Side-chain replacements in a minibinder against an Acinetobacter DUF5666 protein

The target was a DUF5666 domain-containing protein from Acinetobacter.

Target sequence: MKFLNLLAVISMLSMSSAYAATLNVKMKKNTQWGEESAQLVTDKGLISIYALELTKKQANDLNTLKKGNCVQIKAKDQTLEKSEGVISIMEFESAKTVKCK

Starting binder sequence: QSIFDQVVNLLDEVAKEPGVTLEDLREAFRALYRPLIKAKKRDPKAFSNRDIRKVARGLFRALRKNPGDKDKIIAEAKEVLKKTKEEVEARQ

Predicted complex (target, then binder):
């Protein structure tokens, strides 16, 4: 019971309006998995996606990405900045394979 | 007051709850970075997604390194947040 009160407090601090960002990348390696993140090595650098709250579908979409795939990534993050060679996504939404141009 | 200090305060509240299991801690840690995401959306120049990712990595490292030791897990999690706060403020 008392633990649920703490989750409620955490949730209240987390309420905000959402935005969306899109990246189009070409995979240089198959998706790599760490304990808390999926790592996408791409033509635009390393993309690190927070993985601990992914749905089953979201995790599967990431896990099917292969070297050479061209991929459209969507996220609810307000901005996606590159910091020290890494683009960090905290609010991943979807990834799908698209035709390479 | 820094959002990192507010999250440290939430960790102190977790530490006071009787009967908190290691799985409860893991669940809390999965969501605990969310206030950081919200704070970044309000002020994107204050800190980065990379800072949030480093917090998340540190929290789960604390869980992995200290199986069965709630107090040590929480202490290490607080240290991660305090260190990240210091790094962010040093860049201001």
């Amino acid at each position: 019971m008392k633990f649920l009160n703490l989750l409620a407090v955490i949730s209240m601090l987390s309420m905000s309006s959402a935005y969306a960002a899109t990246l189009n990348v070409k995979m240089k390696k198959n998706t790599q998995w760490g304990e808390e993140s999926a790592q996408l090595v791409t033509d635009k650098g390393l993309i690190s996606i927070y993985a601990l709250e992914l749905t089953k579908k979201q995790a599967n979409d990431l896990n099917t990405l292969k070297k050479g795939n061209c991929v459209q990534i969507k996220a609810k993050d307000q901005t996606l900045e590159k910091s020290e060679g890494v683009i960090s996504i905290m609010e991943f939404e979807s990834a799908k394979t698209v035709k390479c141009k | 007051q820094s959002i990192f200090d507010q999250v440290v305060n939430l960790l102190d509240e977790v530490a006071k709850e009787p009967g908190v299991t290691l799985e409860d801690l893991r669940e809390a840690f999965r969501a605990l970075y969310r206030p950081l995401i919200k704070a970044k959306k309000r002020d994107p120049k204050a800190f980065s997604n990379r800072d949030i990712r480093k917090v998340a990595r540190g929290l789960f490292r604390a869980l992995r390194k200290n199986p069965g030791d709630k107090d040590k897990i929480i202490a290490e999690a607080k240290e991660v947040l305090k260190k990240t706060k210091e790094e962010v403020e040093a860049r201001q």

Every structure and binding outcome here came from prediction, and none was measured.

The starting binder served as the initial reference. The first variant carried I52R in helix 3, where binder Ile52 had rested against target Met90. Predicted binding was far weaker. The variant could not be placed on the target with confidence, so its contacts were unknown. A long, charged side chain was probably a poor match for the nonpolar methionine.

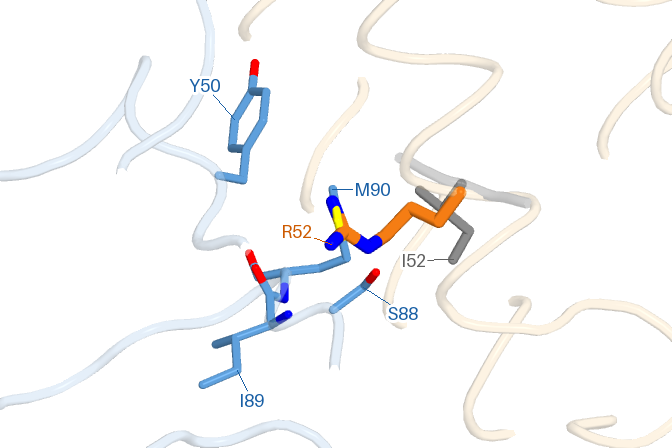
I52R laid onto the reference pose near target Tyr50, Ser88, Ile89 and Met90, with the old side chain gray, the new one orange and target residues blue. Here and below, any dashes link polar atoms that lie close in one sampled model; the text counts only contacts that most of the models share.

In helix 2, D24N removed the charge from binder Asp24, which lay against target Phe3. Predicted binding was essentially unchanged, and the reference stood. Asparagine kept the Phe3 contact, suggesting that a side chain of similar shape served equally well without the charge.

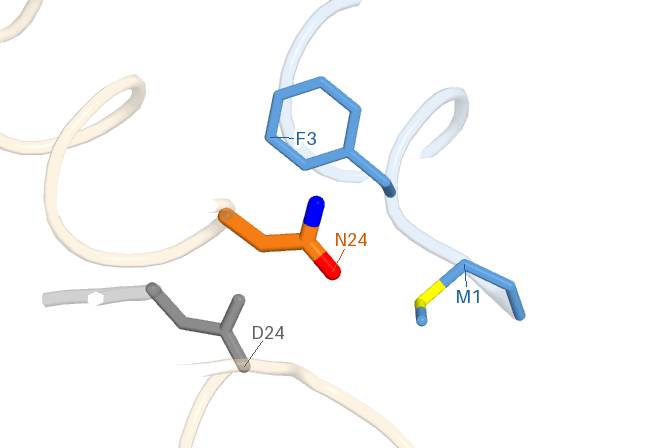
D24N beside target Met1 and Phe3.

Y33V shortened binder Tyr33, a helix 2 residue in contact with target Tyr50 and Met90. This variant outperformed the reference in silico and took its place. Valine retained Tyr50 but no longer reached Met90. Among other shifts, binder Leu10 moved from target Val9 to Ile10, and binder Lys38 gained a salt bridge to target Glu91. The smaller nonpolar group may have let the helix settle more comfortably on the target.

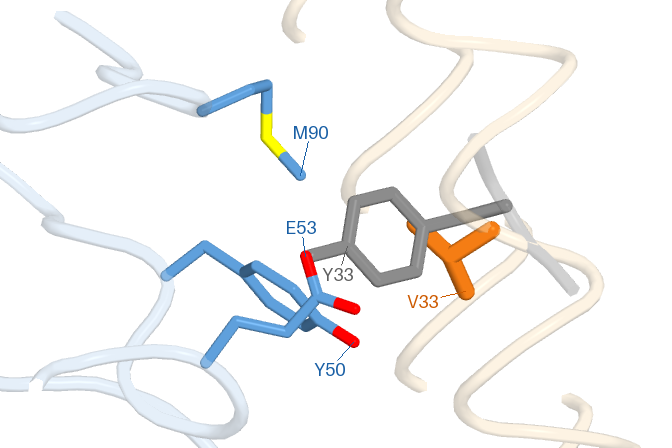
Y33V with target Tyr50, Glu53 and Met90.

At the same position, V33P replaced the valine that now touched target Tyr50. Predicted binding weakened, so valine stayed. Proline still met Tyr50, and binder helix 1 even added contacts near the target's N-terminus. The cost more likely lay in the backbone, since proline lacks the amide hydrogen needed for regular helical hydrogen bonding.

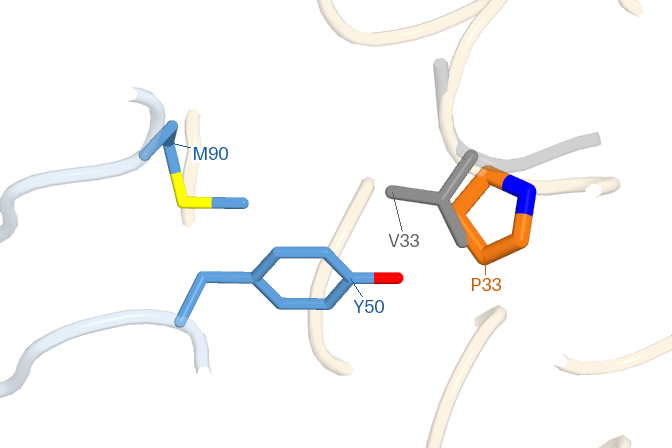
V33P next to target Tyr50 and Met90.

K38E reversed a charge in helix 2. Binder Lys38 had contacted target Ser14 and Ser16, with a hydrogen bond to the latter and a salt bridge to target Glu91. Predicted binding was stronger, and the replacement was carried forward. Glutamate lay along target Ser14, Met15 and Ser16, but also close to the like charge of Glu91. Binder Arg34 picked up a salt bridge to Glu91, which may have compensated, although the contacts did not fully explain the gain.

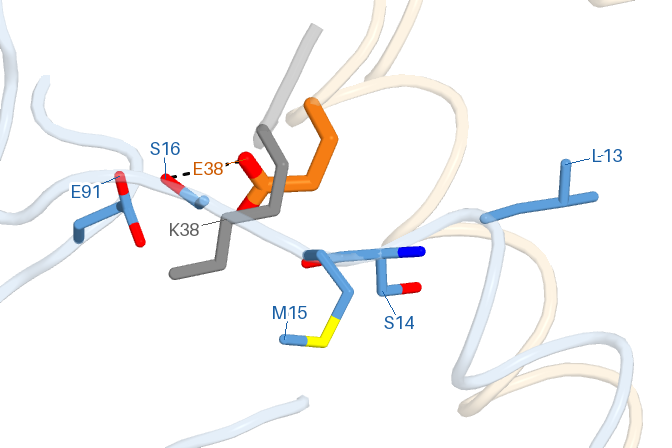
K38E among target Leu13, Ser14, Met15, Ser16 and Glu91.

R53F put an aromatic ring in helix 3. Binder Arg53 had touched target Glu36, Ser48, Tyr50 and Met90 and made hydrogen bonds to target Ser48, Ser88 and the backbone of Ile89. The variant outperformed the reference in silico and succeeded it. Phenylalanine gave up those hydrogen bonds and nestled against target Ser37, Ser48, Ile49, Tyr50 and Met90. This partly nonpolar patch apparently suited a ring better than a charged group, which is costly to remove from water.

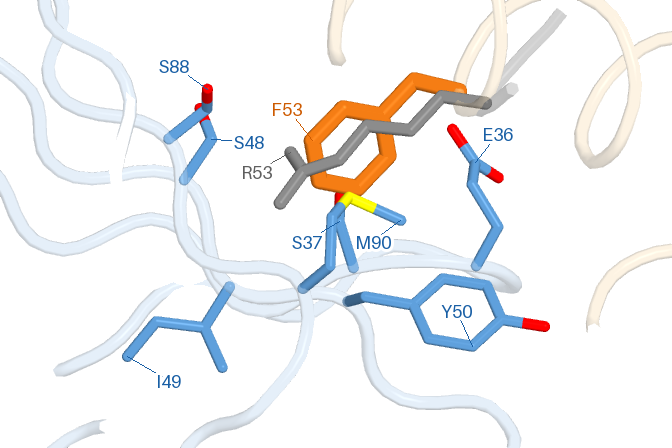
R53F surrounded by target Glu36, Ser37, Ser48, Ile49, Tyr50, Ser88 and Met90.

Farther along helix 3, R64K exchanged binder Arg64, a salt-bridge partner of target Glu35, for lysine. The two designs performed about equally in silico, and arginine was retained. Lysine only grazed Glu35, while binder Arg30 gained contact with target Leu52. That particular salt bridge seemed to contribute little.

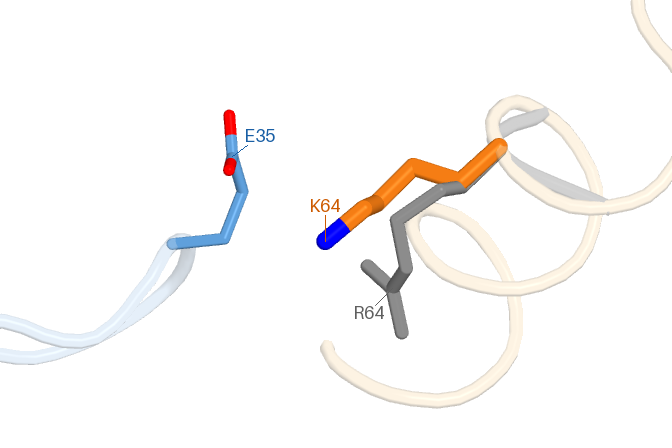
R64K near target Glu35, with the old binder laid onto the new pose.

N49W altered binder Asn49 in helix 3. The asparagine had fitted against target Glu81, Ser88 and Met90, hydrogen bonding to Ser88 and to the target backbone at Thr79 and Ser88. Predicted binding fell sharply. Tryptophan touched Thr79, Glu81 and Met90 and kept a hydrogen bond from its own backbone to Glu81, but lost the bond to Thr79 and all contact with Ser88. The bulky ring probably could not reproduce the small amide's polar fit.

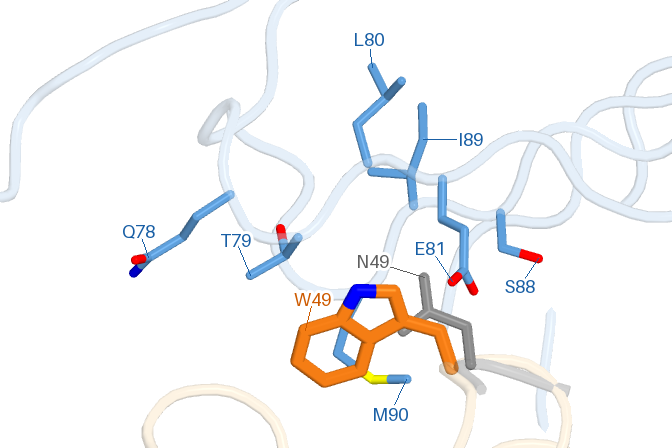
N49W with target Thr79, Glu81, Ser88, Met90 and their neighbors.

With R57Y, tyrosine took the place of binder Arg57, which leaned on target Glu36 from helix 3. The variant underperformed in silico and was set aside. Tyrosine made only marginal contact with Glu36, and several contacts shifted elsewhere. A flexible, positive side chain was presumably the better partner for this acidic loop.

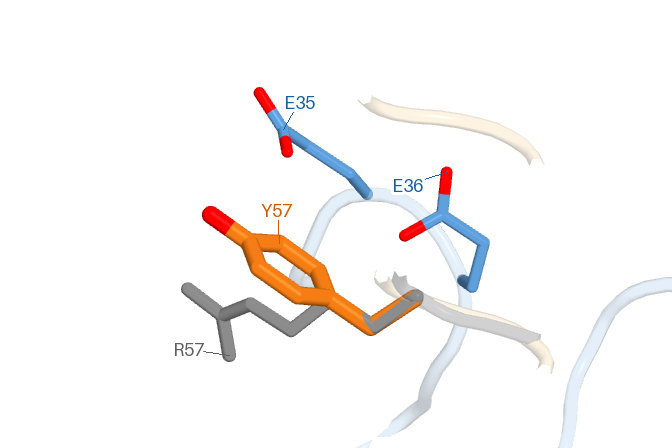
R57Y near target Glu35 and Glu36, with the old binder laid onto the new pose.

F60I changed binder Phe60, whose ring reached from helix 3 to target Glu35 and Leu52. Predicted binding strengthened, making this variant the reference. Isoleucine preserved both contacts and added target Glu36, while neighboring binder Arg61 formed a salt bridge with Glu35. The more compact side chain may have covered the leucine while allowing the acidic loop a closer approach.

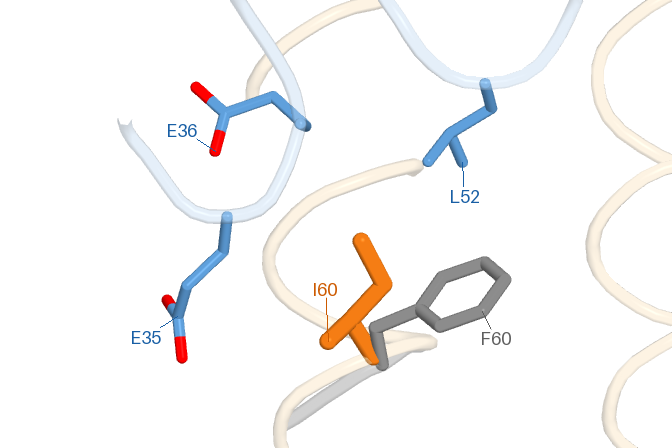
F60I with target Glu35, Glu36 and Leu52, the old binder superimposed on the new pose.

R50K swapped one positive residue for another in helix 3, where binder Arg50 only brushed target Glu81. There was no appreciable change in predicted binding, and the replacement was not kept. Lysine's contact with Glu81 was just as faint, consistent with a position at the rim of the interface.

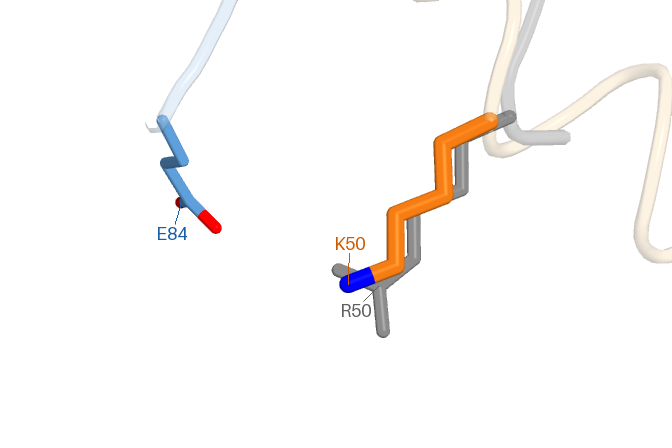
R50K shown with target Glu84.

N49Y returned to binder Asn49, which in this reference hydrogen bonded to target Ser88, Glu81 and the Thr79 backbone. The result was weaker predicted binding. Tyrosine still lay against target Glu81, Ser88 and Met90 and kept the backbone bond to Glu81, but the bonds to Thr79 and Ser88 disappeared. Occupying the same space apparently did not make up for them.

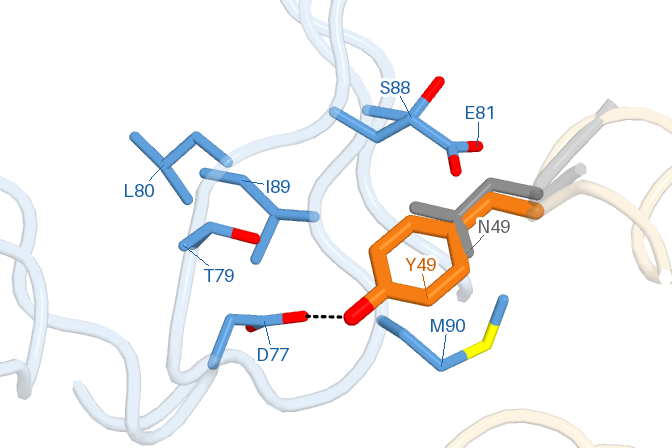
N49Y amid target residues including Asp77, Thr79, Glu81, Ser88 and Met90.

I52T placed threonine where binder Ile52 met target Met90. The variant roughly matched the reference in silico, and isoleucine remained. Threonine maintained the Met90 contact. Taken with the arginine result, this suggested that the site accepted a compact, branched side chain, even a somewhat polar one, much more readily than a long, charged one.

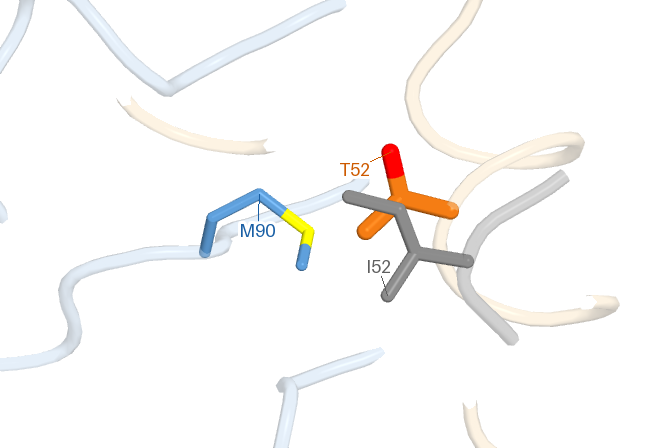
I52T beside target Met90.

S48K lengthened binder Ser48, a loop residue just before helix 3 that had slight contact with target Glu81. Predicted binding stayed about level, leaving the reference in place. Lysine merely skimmed target Glu81 and Ser83 and formed no salt bridge, so the added charge probably remained mostly in solvent.

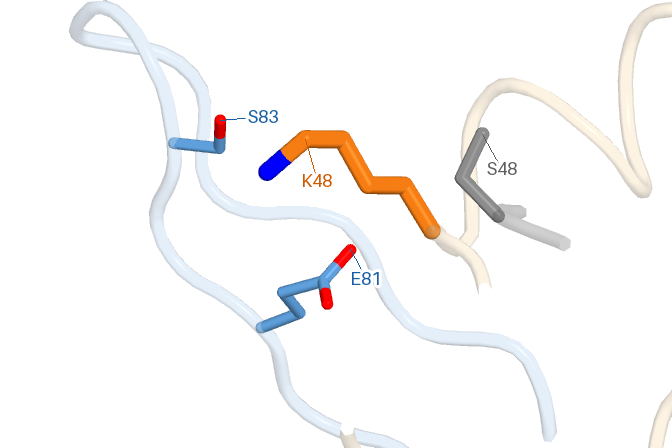
Binder replacement S48K near target Glu81 and Ser83.

S48A instead removed the hydroxyl from that binder serine at the edge of target Glu81. This made little difference in silico, and serine was kept. Alanine had the same glancing contact, supporting the view that the target asked little of this side chain.

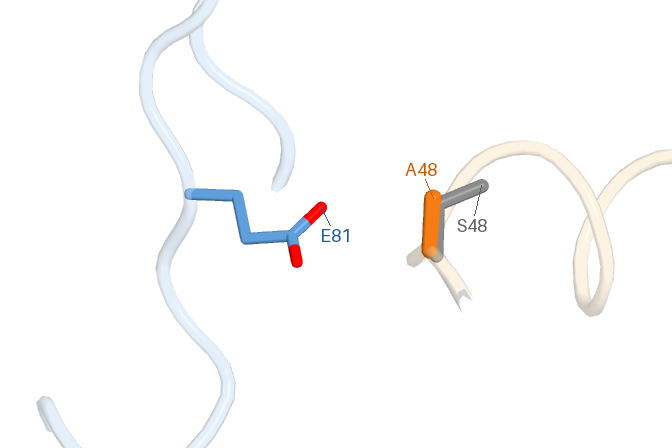
Binder replacement S48A near target Glu81.

N49F substituted phenylalanine for binder Asn49, the hydrogen-bond partner of target Thr79 and Ser88. It underperformed the reference in silico. The ring contacted target Thr79, Glu81, Ser88 and Met90, but only the backbone hydrogen bond to Glu81 survived. Every aromatic residue tried here had lost the bonds to Thr79 and Ser88, a likely shared cause, although their added bulk could also have mattered.

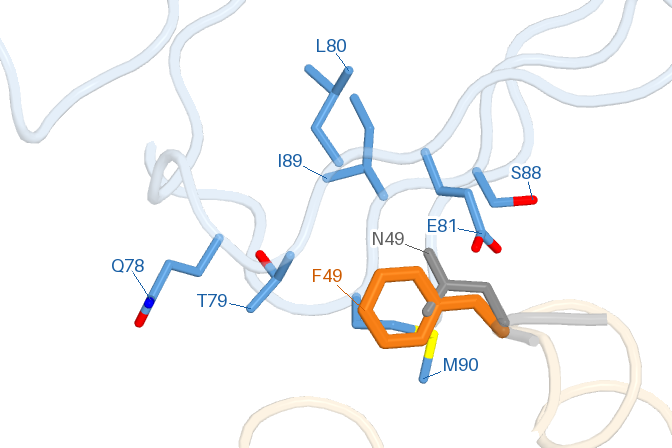
N49F with target Thr79, Glu81, Ser88, Met90 and adjacent residues.

I37R introduced a charge at binder Ile37, which sat against target Tyr50 and Met90 from helix 2. Predicted binding was much weaker. Arginine nevertheless kept both contacts and added a salt bridge to target Glu53 and a hydrogen bond to the Met90 backbone, while binder Arg34 lost its bridge to target Glu91. Placing a charge on the nonpolar patch, close to Arg34, may have cost more than the new bonds returned.

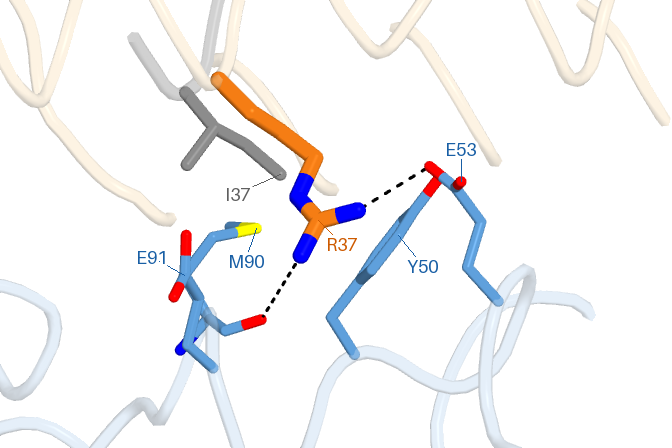
I37R among target Tyr50, Glu53, Met90 and Glu91.

R42E reversed the charge of binder Arg42, a helix 2 residue with no consistent partner on the target. The variant underperformed in silico. Glutamate scarcely reached target Met15. Elsewhere, helix 2 gained contacts with target Leu13 and Ser14, but binder Lys40 lost its salt bridge to target Glu81, and binder Lys41 left target Gln78 and Thr79. The effect was probably indirect, perhaps a shift of the helix or reduced attraction to an acidic surface.

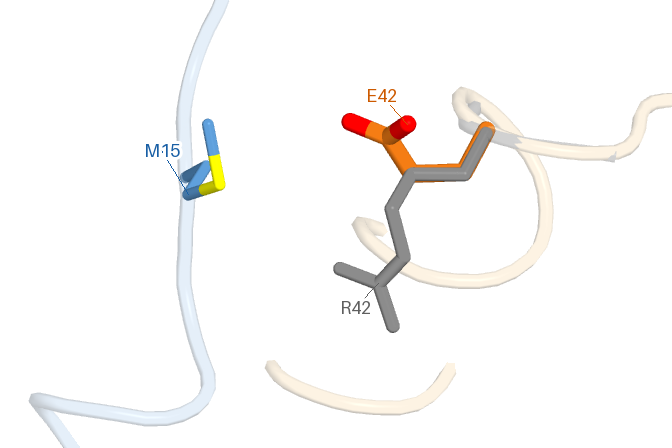
R42E near target Met15, with the old binder laid onto the new pose.

The best design overall combined Y33V, K38E, R53F and F60I. Its predicted binding was far stronger than that of the starting binder, and its interface was modelled with confidence.

Final binder sequence: QSIFDQVVNLLDEVAKEPGVTLEDLREAFRALVRPLIEAKKRDPKAFSNRDIFKVARGLIRALRKNPGDKDKIIAEAKEVLKKTKEEVEARQ

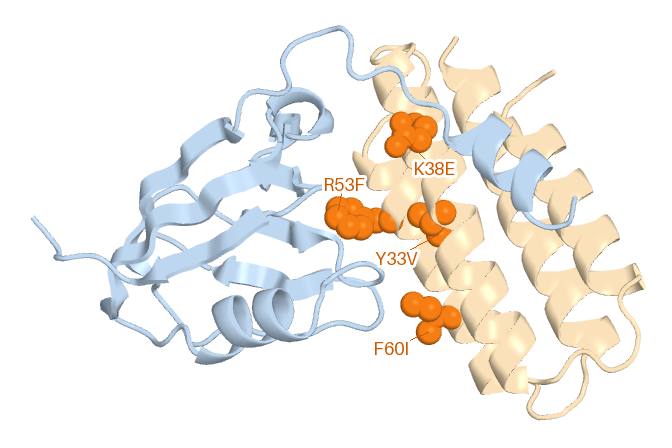
The whole final complex, with the target pale blue, the binder pale orange and side chains that differ from the start as orange spheres.

Overall, the predictions favored uncharged, well-fitting side chains over target Tyr50 and Met90. On the binder, that meant a small nonpolar residue at Val33, an aliphatic one at Ile37, a compact branched one at Ile52, where threonine also served, and an aromatic ring at Phe53. Beside this patch they favored the small amide of binder Asn49, hydrogen bonded to target Thr79 and Ser88. Near target Leu52, binder Ile60 was preferred to phenylalanine.

Around that center, the favored design met target acids with positive side chains: binder Arg57 with target Glu36, binder Arg61 and Arg64 with target Glu35, binder Arg34 with target Glu53 and Glu91, and binder Lys40 and Lys41 with target Glu81 and Glu91, respectively. Charge preference depended on position, since glutamate was favored at binder position 38 and disfavored at 42. Binder positions 24, 48, 50 and 64 were indifferent to the replacements tried. The predictions argued against arginine at binder positions 37, 52 and 53, aromatic residues at 49, tyrosine at 57 and proline at 33.